# Substitutions in an antibody Fv modelled against a PadR family regulator

The target was a PadR family transcriptional regulator from a Chloroflexota bacterium, possibly a single domain of it.

Target sequence: MSRSRLFSRPGASLTTSAFYILLSLSLQDRHGYDILKDVTLSSAGRVKVGPGTLYTTLKRLLDVGLIIEVEGRVDSERDDSRRRYYRLTGQGRAELAAELERMEHALKLARTRRARPAQ

Starting Fv: VH: EVQLQESGAELVRPGTSVKMSCKAAGYTFTDYHMGWVKQRPGHGLEWIGDILTFIGEANYNEKFKGKATLTADTSSSTAYMQLSSLTSEDSALYYCAREFNPDSGGLEYWGQGTLVTVSA VL: DIVMTQSPASLSASVGETVTITCRASENIEDLLTWYQQKQGKSPQLLVYNADSLLEGVPSRFSGSGSGTQFSLKINSLQPEDFGSYYCQHFGDDSYTFGTGTKLEIK

The site comprised two helical stretches (G32 to L41 and P51 to K59), loop residues K48 and G50, a charged loop (E77 to R84) and strand residue Y86. All structures and binding outcomes came from computational prediction rather than experiment.

Binder residues carry the prefix VH or VL; unprefixed residues belong to the target. Numbering is sequential along each chain. Each design was built on and compared with the template, the best design up to that point.

## VH Y32H/H33D with VL Y96T

VH Y32 hydrogen-bonded to R83, VH H33 lay against Y33, L36 and P51, and VL Y96 grazed P51 and G52. Together, the substitutions were about neutral for predicted binding, and the starting design remained the template. VH H32 kept the R83 bond, and VL T96 made no steady contact. VH D33 lost L36 and P51 but hydrogen-bonded to Y33, perhaps in compensation.

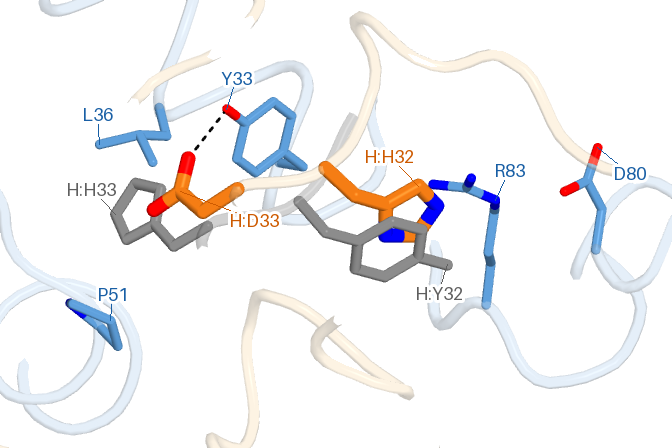
VH Y32H/H33D near Y33, L36, P51 and R83, with old side chains gray, new ones orange and target residues blue. These views use one predicted model apiece and draw its polar contacts as dashes; the text goes by what most predictions agree on, which may be fewer bonds.

## VH R98K with VL F91L

VH R98 sat near the like-charged R82, and VL F91 rested on G52. The predicted advantage went to the template. The variant could not be placed reliably, so neither substitution could be singled out.

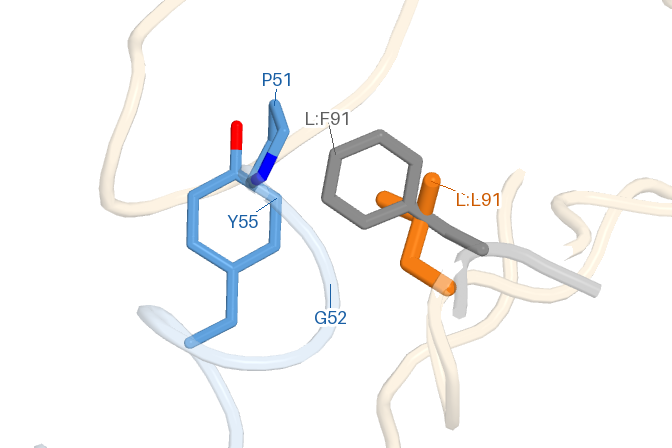
VL F91L beside P51, G52 and Y55.

## VL F91W/D93F

In CDR-L3, VL F91 contacted G52, while VL D93 brushed G52 and T53. The pair counted as a loss for predicted binding and was dropped. No dependable pose emerged; the larger aromatic side chains may have crowded the start of the target helix.

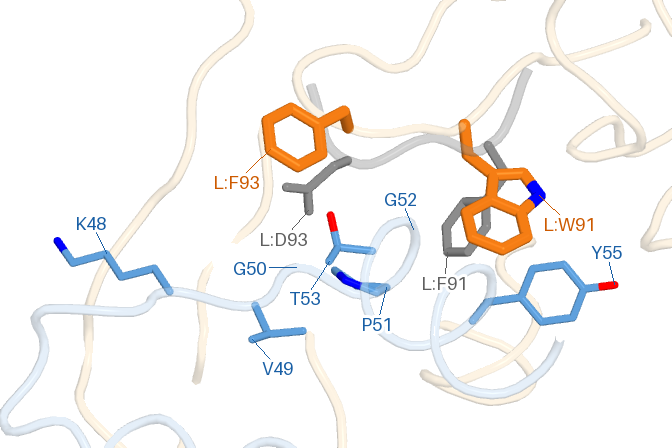
VL F91W/D93F overlaid on the template's pose, near G50, P51, G52 and T53.

## VH D103Y

VH D103, in CDR-H3, lay against R84 and Y86, hydrogen-bonding to the backbone of the former and to the latter. The variant lost predicted affinity and was set aside. Its placement was uncertain, but tyrosine's bulk and lack of charge plausibly suited this arginine-rich loop poorly.

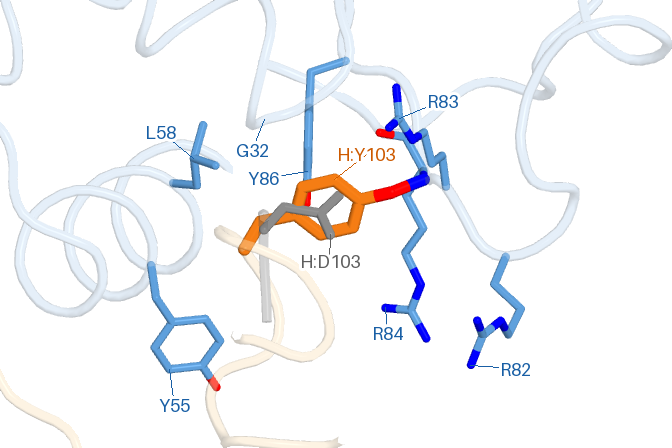
VH D103Y among Y55, R83, R84 and Y86.

## VH D103F

Phenylalanine replaced the same aspartate that bonded to R84 and Y86. This left the Fv a weaker predicted binder, without a reliable pose, and the template stood. The two aromatic results suggested a need for a small or acidic side chain here.

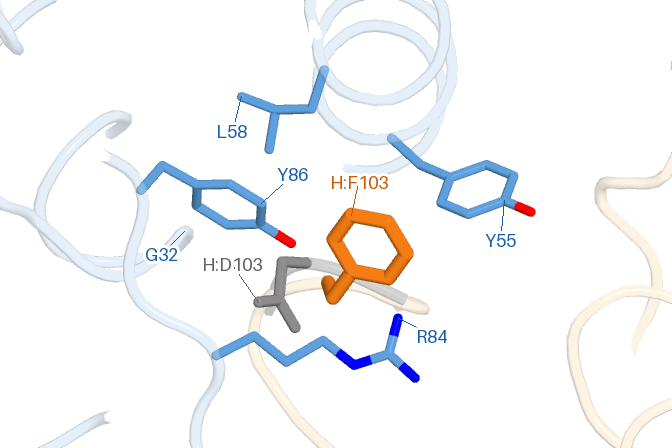
VH D103F among Y55, L58, R84 and Y86.

## VL F91M

The ring of VL F91 sat against G52. Introduced alone, methionine improved predicted binding, and the design became the template. VL M91 touched P51 and G52 only lightly, but VL D31 gained a hydrogen bond to Y55, and VL D93 one to the T53 backbone. An unbranched, flexible, nonpolar side chain may have let these neighbours settle closer.

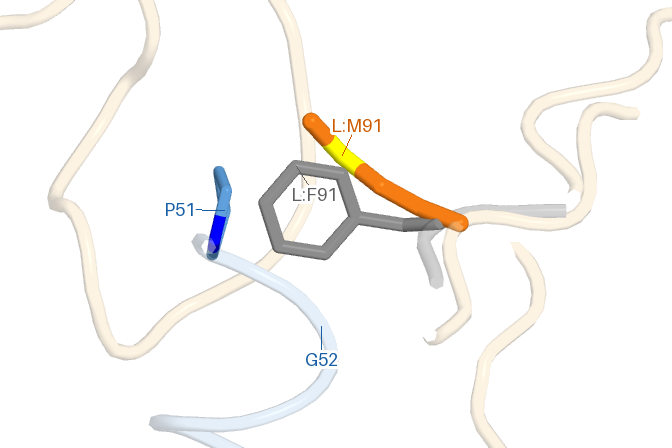
VL F91M beside P51 and G52.

## VH D31F/S104G with VL M91E

VH D31 contacted Y33 and formed salt bridges with K37 and R83. VH S104 skimmed R84, and VL M91 skimmed P51 and G52. The prediction favored the template by a wide margin, and the variant's pose was unresolved. Losing the salt bridges and putting a charge beside nonpolar P51 were both plausible causes.

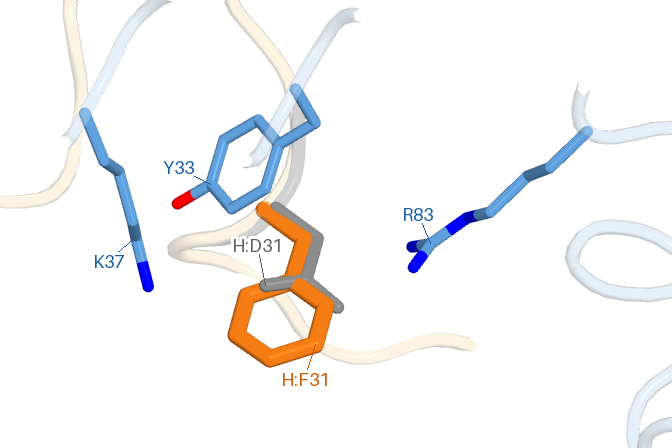
VH D31F overlaid on the template's pose, near Y33, K37 and R83.

## VH E99Y/D103L with VL G92D

VH D103 now met G32 and L54 and hydrogen-bonded to Y86, while VH E99 and VL G92 only grazed P51 and G52, respectively. The combination was a heavy loss for predicted binding and was discarded. No trustworthy pose was found. Removing VH D103 had been costly before, although the other substitutions may have contributed.

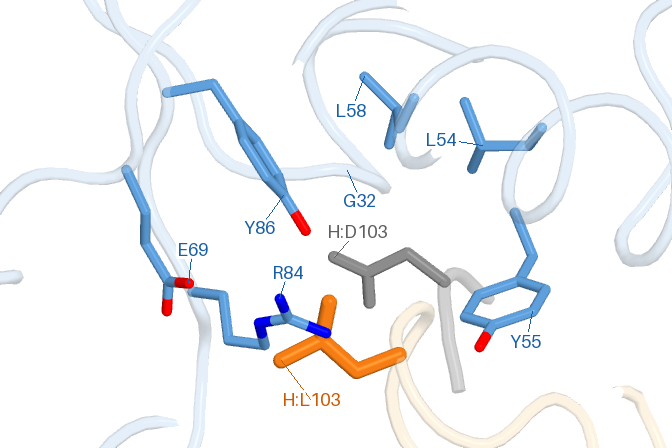
VH D103L overlaid on the template's pose, near G32, L54 and Y86.

## VH G26R/Y32H/L52M

VH G26 and VH L52 had no steady target contact, and VH Y32 lightly touched Y33, D79, D80 and R83. The variant gained predicted affinity and became the template. VH H32 hydrogen-bonded to R83, VH R26 just reached D79, and VH M52 brushed Y33 and L36. Nearby, VH H33 gained a hydrogen bond to Y33. The added polar contacts may have helped, but no substitution was isolated, and VH Y32H had also appeared in a neutral design.

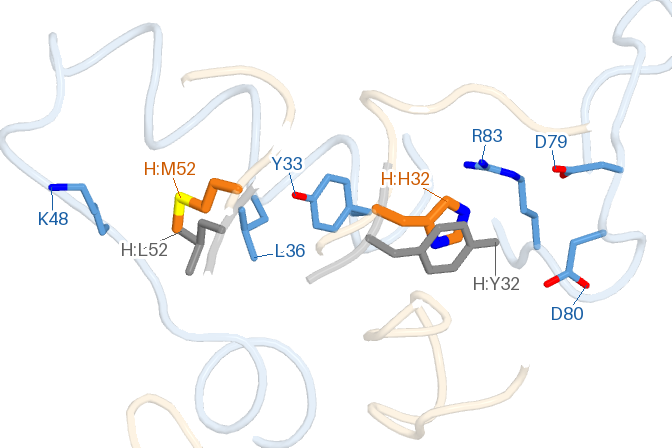
VH Y32H/L52M near Y33, L36, D79, D80 and R83.

## VH R98F

In this template, VH R98 formed salt bridges with D79 and D80. Phenylalanine left the Fv a weaker predicted binder and was not kept. The pose shifted, VH F98 had no steady contact, and VH F54 lost Y33 and T40. The arginine had probably anchored the acidic part of the loop.

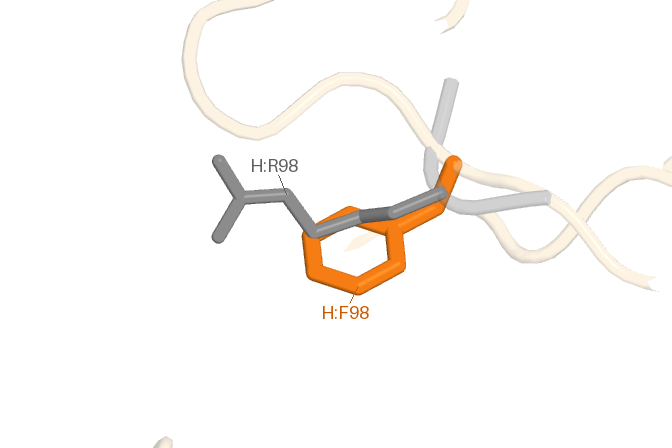
VH R98F, with the template laid onto the new pose and no target residue close enough to be drawn.

## VH Y27R with VL D93Q

VH Y27 rested against D79. VL D93 contacted G50 and hydrogen-bonded to T53 and the backbone of G52 and T53. The pair was a setback for predicted binding and was dropped. In a shifted pose, VH R27 made no lasting contact, and VL Q93 bonded to T53 only through its own backbone. Aspartate often caps the exposed amides at the start of a helix, a role glutamine probably filled less well.

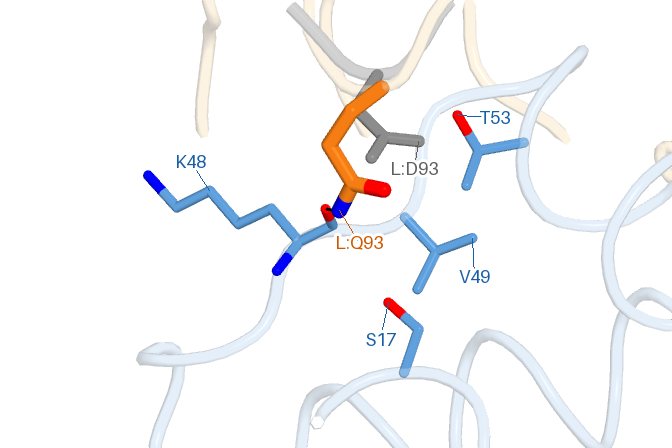
VL D93Q near K48, V49 and T53, with the template laid onto the new pose.

## VL L32I

VL L32, in CDR-L1, lay across G52, Y55 and T56. The predicted advantage went to the variant, which became the template. VL I32 kept G52 and T56 as the pose shifted. VL D31 traded its Y55 hydrogen bond for a salt bridge with R60, VH P102 gained a backbone hydrogen bond to R82, and VH E57 lost its salt bridge with K48. These mixed changes did not clearly explain the gain.

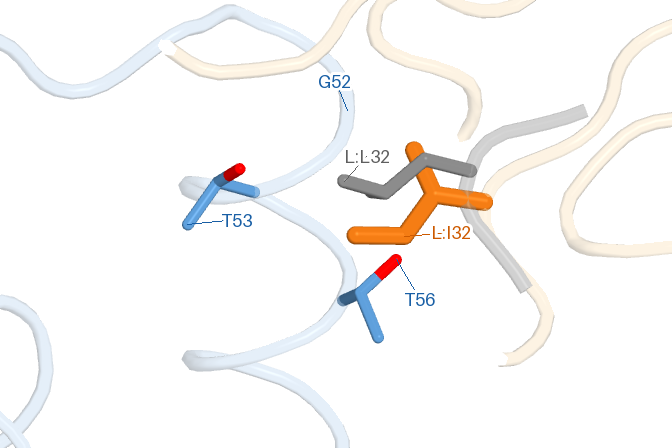
VL L32I near G52, T53 and T56, with the template laid onto the new pose.

## VH D31A with VL G92R

VH D31 paired with K37 and R83, while VL G92 made slight contact with G50, P51 and T53. The design was a marked loss for predicted binding, could not be positioned with confidence and was discarded. Lost salt bridges or crowding by arginine could account for this; neither was tested alone.

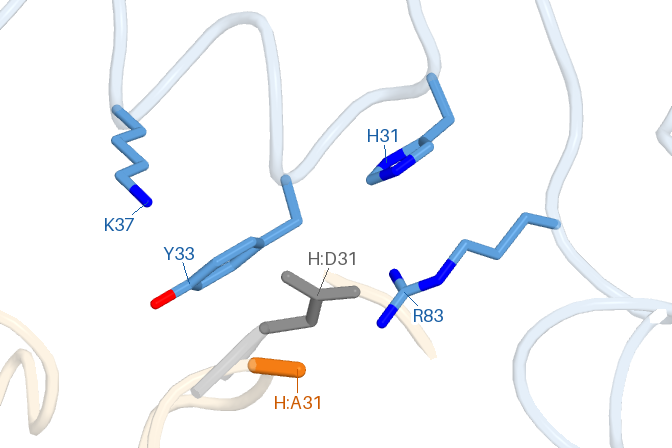
VH D31A near Y33, K37 and R83.

## VH N101L with VL L55E

VH N101 only brushed Y55, and VL L55 had no steady contact. The variant gained predicted affinity, and both substitutions entered the template. In a shifted pose, VH L101 lay against P51 and bonded to R83 through its backbone, VL E55 formed a salt bridge with R82, and VH F100 moved onto D80 and R82. Both the nonpolar contact and the charge pairing could have contributed.

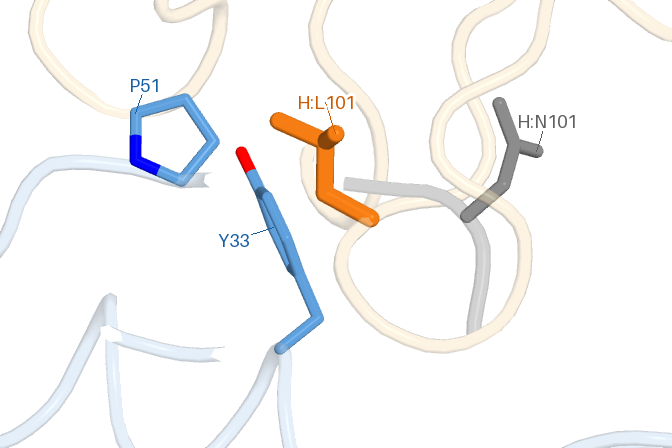
VH N101L near Y33 and P51.

## VH E57T/F100M/L101N

VH E57 formed a salt bridge with K48, VH F100 lay along D80, R82 and R83, and VH L101 engaged P51 and R83. These substitutions left the Fv a much weaker predicted binder, and the template was retained. The pose moved, VH T57 and VH M100 had no steady contacts, and VH N101 scarcely reached R83. VH D31 and VH H32 also lost their hydrogen bonds to R83, suggesting a broad loosening from the charged loop.

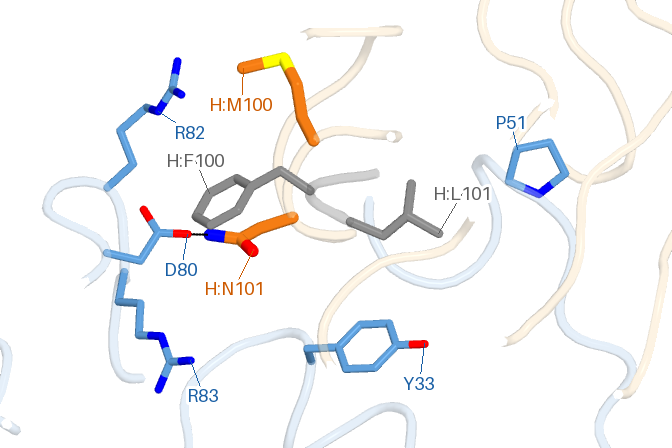
VH F100M/L101N near P51, D80, R82 and R83.

## VL E30L/D93H

VL E30 grazed T56, while VL D93 contacted G50 and hydrogen-bonded to G52 and T53. The pair was a setback for predicted binding and was not kept. VL L30 lightly touched T56 and R60, and VL H93 merely brushed G52. As with glutamine, losing the aspartate's hydrogen bonds was a likely cause, though it was not isolated.

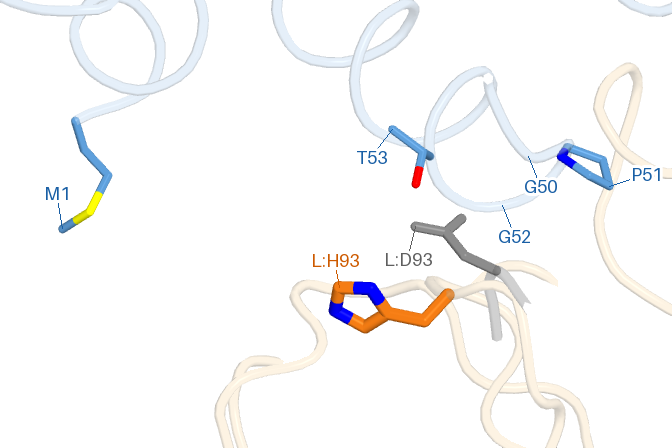
VL D93H near G50, P51, G52 and T53.

## What the predictions favored

The best design carried VH G26R/Y32H/L52M/N101L and VL L32I/L55E/F91M. It was predicted to bind far better than the starting Fv, with a confidently modelled interface.

Final Fv: VH: EVQLQESGAELVRPGTSVKMSCKAARYTFTDHHMGWVKQRPGHGLEWIGDIMTFIGEANYNEKFKGKATLTADTSSSTAYMQLSSLTSEDSALYYCAREFLPDSGGLEYWGQGTLVTVSA VL: DIVMTQSPASLSASVGETVTITCRASENIEDILTWYQQKQGKSPQLLVYNADSLEEGVPSRFSGSGSGTQFSLKINSLQPEDFGSYYCQHMGDDSYTFGTGTKLEIK

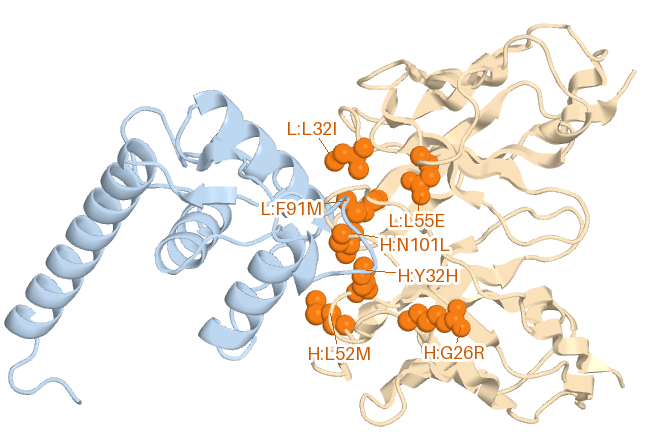
The final complex, with the target pale blue, the binder pale orange and side chains that differ from the start as orange spheres.

The predictions favored acidic side chains facing the target's basic residues: VH D31 at K37, VH E57 at K48, VH D103 at R83, VH E108 and VL E55 at R82, and VL D31 at K59. VH R98 supplied the opposite charge for D80. Hydrogen bonds came from VH H32 to R83, VH H33 to Y33, and VL D93 to G52 and T53.

Nonpolar side chains completed the modelled interface. VH F54 covered the helix from Y33 to L41, and VH F100 lay along the charged loop. Aliphatic or flexible residues suited the other helix, with VH L101 and VL M91 at P51, and VH P102 and VL I32 at Y55.

The clearest changes to avoid, each predicted to weaken binding on its own, were aromatic replacements of VH D103 and VH R98. Designs that replaced VH D31, VL G92 or VL D93 also consistently fared worse, although always alongside other substitutions.